Side-chain swaps in a minibinder against a HIT domain protein

The target is a HIT domain-containing protein from the Microgenomates group.

Target sequence: MCDFCDNNILQKQSLFFNDIAGFIYPRKPVIFGHVMLVPKRHVEYFYDLTDIEIIEMRNLIKKLFEGFKNIHHATGFNLFTNNGQKADQHIPHVHWQIFMRFNNEKYSPYDVLNGKIDRENISSLDKEWEKRKDRIAKLIKH

Starting binder: MSDEEEEEEIFAAAFEEARRRGISEEELDNFLDDNPGVNLVAYFRSLGAETEPALVRLALRRIVEYVEAMRRLSR

Predicted complex (target, then binder):
């Protein structure tokens, strides 16, 4: 029903999934290192995640950040999750937004979100988006 | 000269040497695509690279490290 349970969307946008949780690449990334992390189970609110789901999702972040650190020299990340439609939760399924951060950034993801910097003109309709998604997916696999 | 023009000059020289080492155009394109919001020349200067040859050497090293890592991940 929801986008993060839709097999067509997951087939197109999935970076990696195990039986508990996985990463989804945004259709229109805010920055290069923008990814989303979701439980496989349909859960709407952060506080309804199981302890096992939270632990696994934390471990997946560590793995992906290690890949970004080692390959792209990322130095940190932002993590947030919107809960409720008025708080900008537009898909009723828990998704943790992650922005990988770099010391020598020309701009921040918040500069893009606030309209100070135009978002990169790339989307899931582009071949370059698909190629970038595939390269990012390699960072989570050992 | 703008930051973009300087970065372009440094990476043009580094790309020429990378090509001599057998790095493909696709691999170089992937390198550029994977760093769209980052000023690498400014970063190299923060590490103490003050001359054009030093900047080119660091750019080349970054490219080679990236390409070798991506090749390993593709096996």
């Amino acid at each position: 029903m929801c986008d993060f349970c839709d097999n067509n969307i997951l087939q197109k946008q999935s970076l990696f999934f195990n039986d508990i949780a996985g990463f989804i690449y945004p259709r229109k990334p805010v920055i290069f290192g923008h990814v989303m992390l979701v439980p496989k189970r349909h859960v709407e609110y952060f506080y309804d995640l199981t302890d096992i789901e939270i632990i696994e999702m934390r471990n997946l972040i560590k793995k992906l950040f290690e890949g970004f650190k080692n390959i792209h020299h990322a130095t940190g990340f932002n993590l947030f999750t919107n809960n409720g439609q008025k708080a900008d939760q537009h898909i009723p399924h828990v998704h943790w937004q992650i922005f990988m951060r770099f010391n020598n950034e020309k701009y921040s993801p918040y500069d893009v979100l606030n309209g100070k910097i135009d978002r990169e003109n790339i989307s899931s309709l582009d071949k370059e988006w698909e190629k970038r998604k595939d390269r990012i997916a390699k960072l989570i696999k050992h | 000269m703008s930051d973009e023009e300087e970065e372009e000059e440094i990476f043009a020289a580094a790309f020429e040497e990378a090509r001599r080492r057998g790095i493909s155009e696709e691999e170089l394109d992937n390198f550029l695509d994977d760093n769209p919001g980052v000023n690498l020349v400014a970063y190299f200067r923060s590490l103490g690279a003050e001359t054009e040859p030093a900047l080119v050497r660091l750019a080349l090293r970054r490219i080679v490290e990236y390409v070798e890592a991506m090749r390993r991940l593709s096996r």

All structures and binding outcomes here are computational estimates, and none has been measured.

Q: Binder L73, on helix 4, rests against target K138. What does L73→E do?

A: The variant is expected to be a much weaker binder and is dropped. No reliable complex emerges. Glutamate could pair with lysine, but this site probably needs leucine's nonpolar surface.

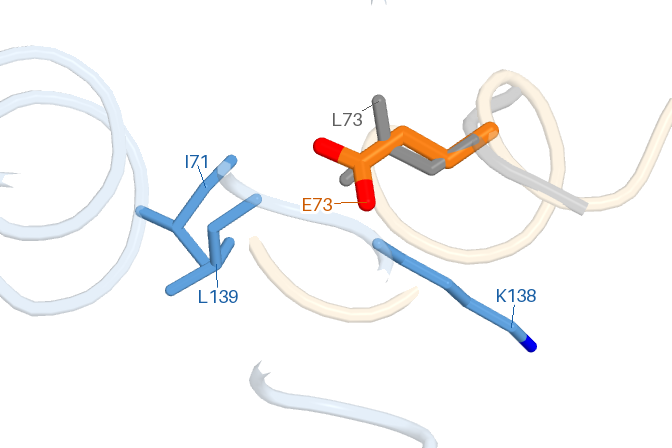
L73→E overlaid on the earlier pose, with the old side chain gray, the new one orange and target I71, K138 and L139 blue. Dashes in these pictures mark polar contacts in a single prediction; only those that persist from model to model count as bonds in the text.

Q: On helix 4, binder R62 touches target H73, and binder Y66 meets target I71 and H72. How does R62→K/Y66→A fare?

A: It underperforms badly in silico and is discarded. Its placement is uncertain. Losing the aromatic ring is a plausible cause, although neither swap is tested alone.

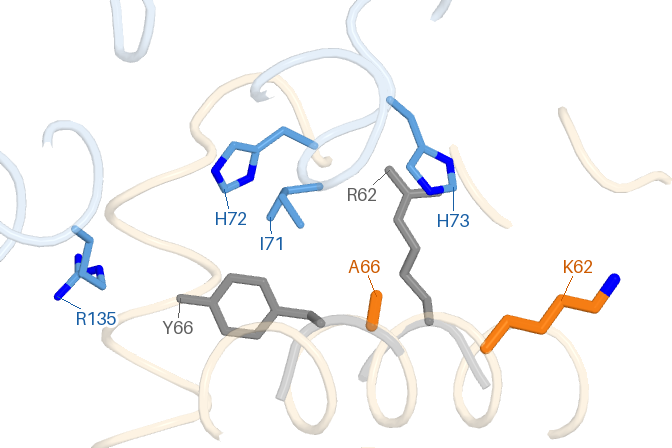
R62→K/Y66→A overlaid on the earlier pose, near target I71, H72 and H73.

Q: Binder E7 pairs with target K106, and binder D33 with target R132 and R135, close to the target's acidic E120 and E128. Binder Y66 contacts target I71 and H72, while binder S74 hydrogen-bonds to target K138. What follows from E7→K/D33→N/Y66→K/S74→D?

A: The predicted effect is strongly negative, so the starting binder remains the working design. No dependable arrangement is found, perhaps because salt bridges and aromatic packing are removed together.

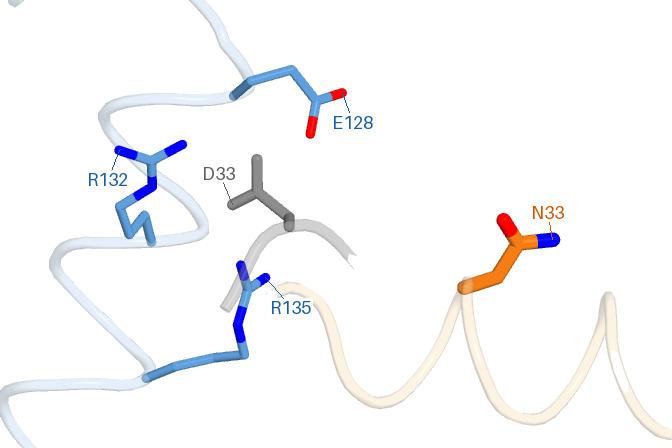
D33→N overlaid on the earlier pose, beside target E128, R132 and R135.

Q: Binder N30, on helix 2, lies against target R135 and hydrogen-bonds to it. Does N30→D matter?

A: Predicted binding is essentially unchanged, and the swap is not kept. The aspartate forms salt bridges with target K131 and R135, whose benefit may be offset by the cost of shedding water.

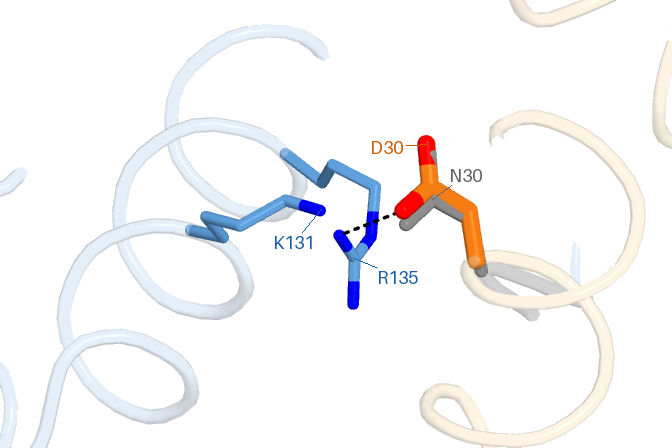
N30→D with target K131 and R135.

Q: Binder D34, on helix 2, touches target F32 and H72 and pairs with target R135. In the binder's loop, N39 bonds backbone to backbone with target N104 and leans on target K106. What about D34→F/N39→Q?

A: This pair is expected to hurt greatly and is rejected. The binder cannot be placed reliably. Replacing a small, paired acid with a bulky ring may be responsible, but the trial cannot separate the swaps.

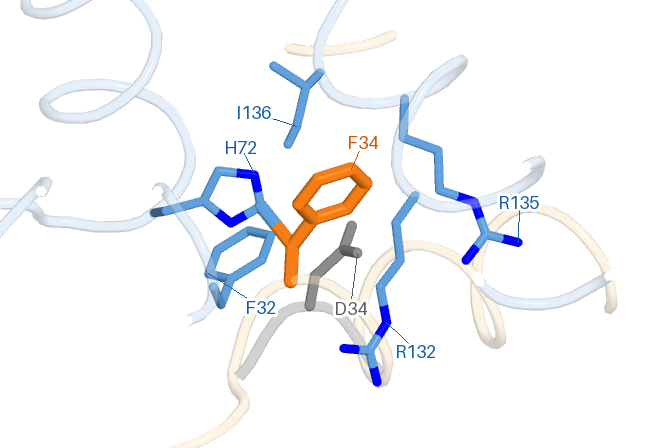
D34→F among target F32, H72 and R135.

Q: Binder P36, in the loop, sits against target F32. How does P36→Y compare?

A: It outperforms the working design in silico and replaces it. The tyrosine lies against target E120. Binder Y43 gains contact with target N103, while binder V38 and Y66 lose target N104 and I71, respectively. Longer reach or a freer backbone may let the loop settle more favorably.

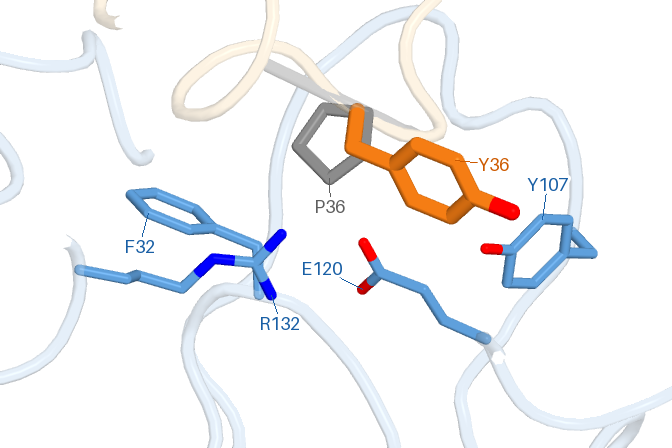
P36→Y with target F32, Y107, E120 and R132.

Q: Binder N39 has a backbone bond to target N104 and touches target K106. What happens with N39→G?

A: The swap is predicted to diminish binding and is left behind. The backbone bond survives, but the K106 contact goes, as does binder Y43's contact with target N103. A new backbone bond from binder L73 to target H142 apparently cannot compensate for lost packing and a floppier loop.

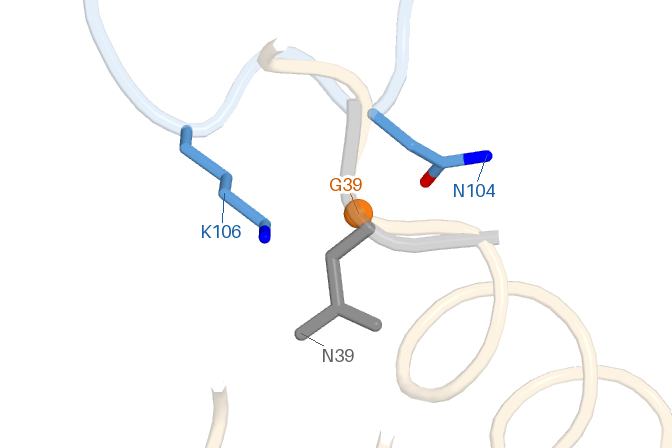
N39→G beside target N104 and K106.

Q: Binder D34 meets target F32, H72 and R135, and the binder's loop residue G37 shares a backbone bond with target K106. What does D34→E/G37→P bring?

A: A far weaker binder is expected, so neither swap stays. Both positions keep their contacts, and proline adds one with target F32. Binder Y36 trades target E120 for a backbone bond to target K106, and binder Y43 loses target N103. These shifts hardly explain so large a drop; strain is a possibility.

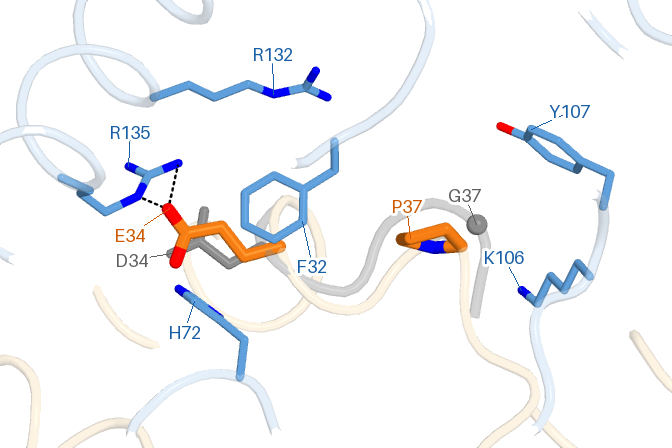
D34→E/G37→P near target F32, H72, K106 and R135.

Q: Binder N30 hydrogen-bonds to target R135. Binder D33 pairs with target R132 and R135 but lies near target E120. How does N30→D/D33→S turn out?

A: It is predicted to boost binding and becomes the working design. Binder D30 bridges to target K131 and R135 despite nearby target E128, and binder S33 hydrogen-bonds to target E128, R132 and R135. Since N30→D alone was neutral earlier, serine probably contributes, alone or jointly, by relieving repulsion between acids.

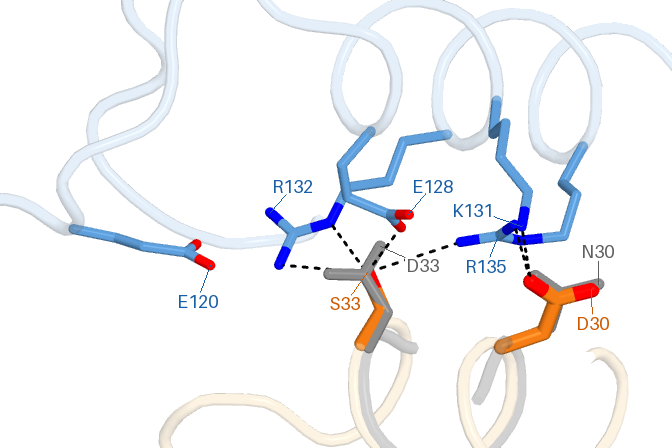
N30→D/D33→S with target E120, E128, K131, R132 and R135.

Q: Binder D30 pairs with target K131 and R135, and binder D34 nestles among target F32, H72 and R135. What is the effect of D30→N/D34→E?

A: The variant underperforms severely in silico and is set aside. No trustworthy complex results. One swap removes a charge and the other lengthens an acid, so either could disturb the arrangement around target R135.

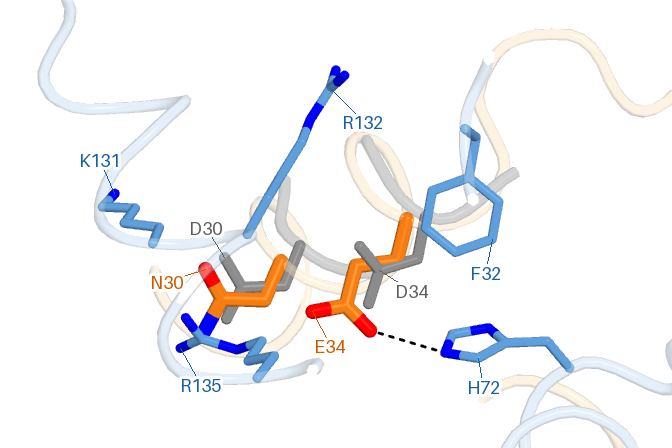
D30→N/D34→E near target F32, H72, K131 and R135.

Q: Binder Y43, on helix 3, touches target N103 and N104. Binder A69 grazes target I71, while binder F15 and R61 make no lasting target contact. What comes of F15→S/Y43→E/R61→E/A69→G?

A: This is expected to be a stronger binder, and all four swaps carry forward. Binder E43 touches only target N104, and the other three positions gain nothing. Binder Y66 and M70 now reach target I71, and binder Y36 gains a backbone bond to target K106. Helix 4 may sit more snugly, though no single swap can be credited.

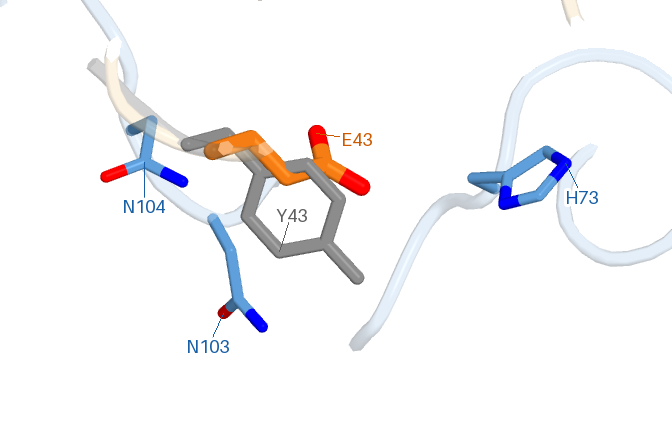
Y43→E with target H73, N103 and N104.

Q: R75, at the binder's tail, has no persistent target partner. What does R75→A change?

A: The predicted effect is neutral, and arginine stays. Alanine also finds no partner, suggesting that this position lies outside the interface.

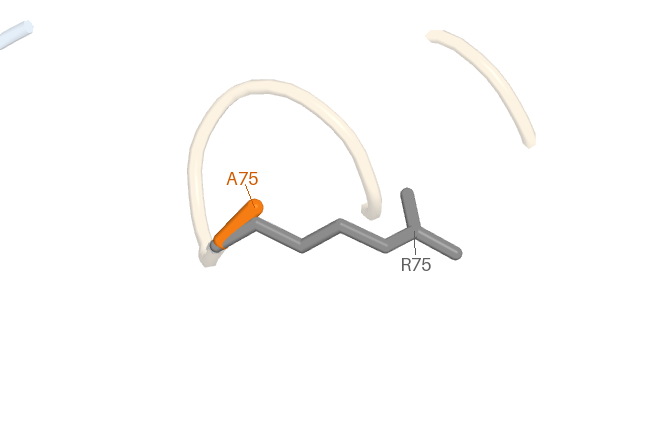
R75→A, with no target residue near enough to draw.

Q: Binder L73 now lies against target I71, K138 and L139. How does L73→N do?

A: It is expected to hurt, so leucine is retained. Asparagine keeps only target K138. As with glutamate, a polar group seems poorly suited to this greasy patch.

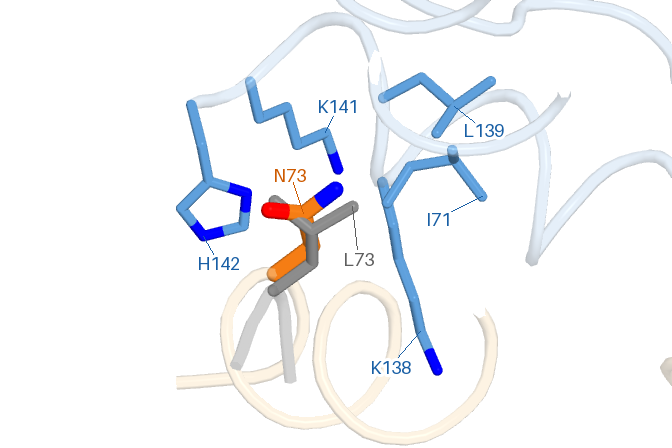
L73→N beside target I71, K138 and L139.

Q: Binder D30 pairs with target K131 and R135, and binder S33 bonds to target E128 and R132. Binder N39 meets target N104 and K106, and binder M70 touches target I71 and R135. What about D30→N/S33→D/N39→G/M70→F?

A: The set is predicted to diminish binding sharply and is dropped. Phenylalanine adds contacts with target H72, K138 and L139. However, binder positions 26 and 30 lose their salt bridges, glycine loses target K106, and binder D33 regains its arginine pairings beside target E120 and E128. Undoing one favorable change while repeating an unfavorable one probably explains much of this, leaving phenylalanine's own effect unknown.

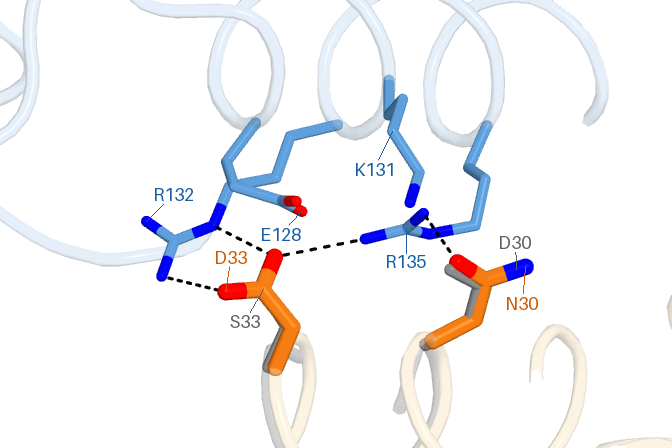
D30→N/S33→D with target E128, K131, R132 and R135.

Q: In the loop, binder V38 touches target F102. Does V38→L make a difference?

A: It performs about equally in silico and is not adopted. Leucine also reaches target N104 and E105, but binder Y36 loses its backbone bond to target K106, possibly cancelling any gain.

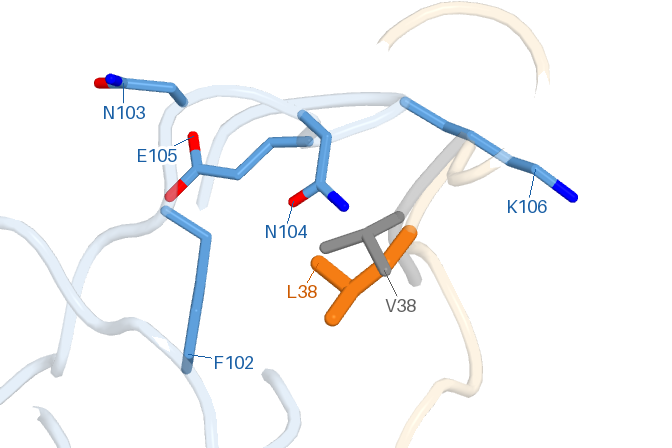
V38→L near target F102, N104 and E105.

Q: Binder E26 pairs with target K131, and binder D34 meets target F32, H72 and R135. Binder E43 and R62 touch target N104 and H73, respectively. Where does E26→L/D34→E/E43→G/R62→I lead?

A: A large negative effect is predicted, and the working design stands. No convincing placement is found. Every variant with D34→E fares badly, which casts suspicion on the longer acid, but that swap never appears alone.

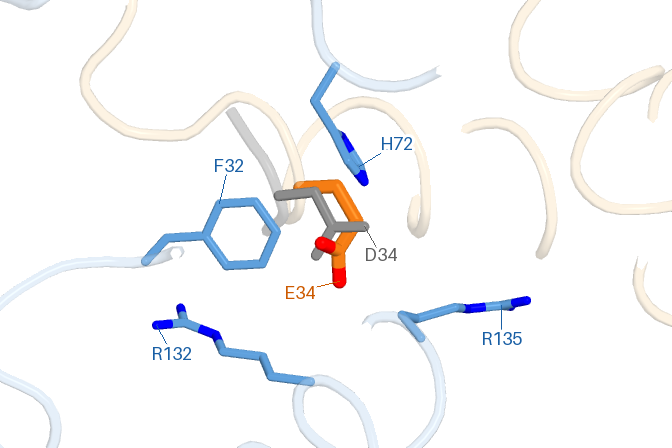
D34→E among target F32, H72, R132 and R135.

Q: Binder V38 contacts target F102, and binder S74 hydrogen-bonds to target K138. What does V38→I/S74→D do?

A: It is expected to make little difference and is not kept. Isoleucine adds contact with target E105, and aspartate forms a salt bridge with target K138. Near the binder's end, a charge pair may be worth little more than the hydrogen bond it replaces.

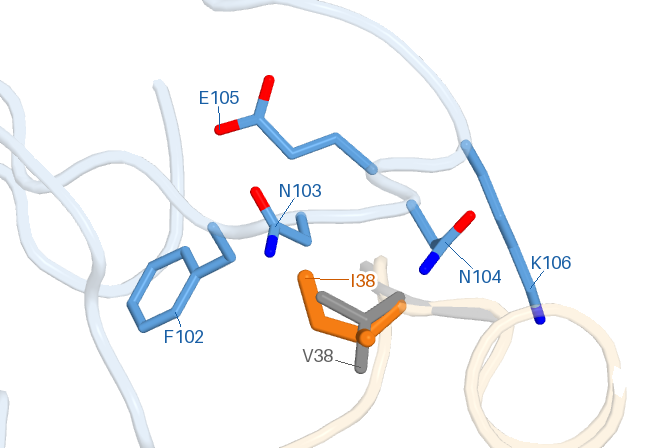
V38→I beside target F102 and E105.

The best design overall carries F15→S/N30→D/D33→S/P36→Y/Y43→E/R61→E/A69→G and is expected to be a much stronger binder than the starting one.

Final binder: MSDEEEEEEIFAAASEEARRRGISEEELDDFLSDNYGVNLVAEFRSLGAETEPALVRLALERIVEYVEGMRRLSR

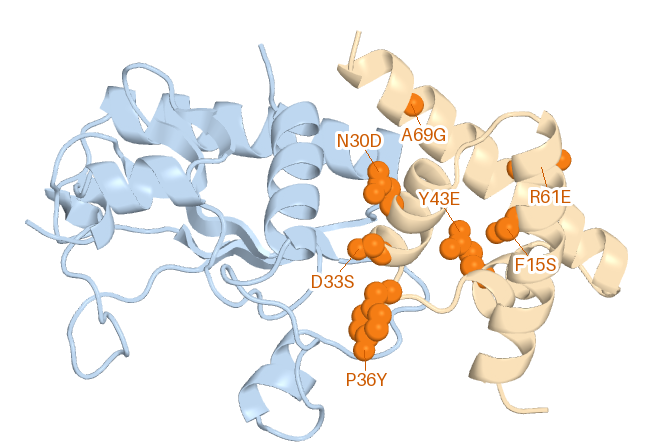
The final complex, with the target pale blue, the binder pale orange and the changed side chains as orange spheres.

The predictions favor acids at binder positions 26, 30 and 34, facing target K131 and R135. Alongside them, they favor a small, neutral hydrogen-bonding residue at binder position 33, where the target presents both charges. In the binder's loop, they favor tyrosine at 36, an aliphatic side chain at 38 against target F102, and G37 and N39 making backbone bonds to target K106 and N104.

On helix 4, the predictions favor nonpolar packing around target I71 and L139, most clearly through binder L73, with binder Y66 and M70 probably assisting. They argue against polar residues at binder position 73 and glycine at 39. Less certainly, since those swaps came in groups, they also discourage enlarging binder D34 or removing the ring of binder Y66. Extra contacts or salt bridges alone do not reliably improve predicted binding.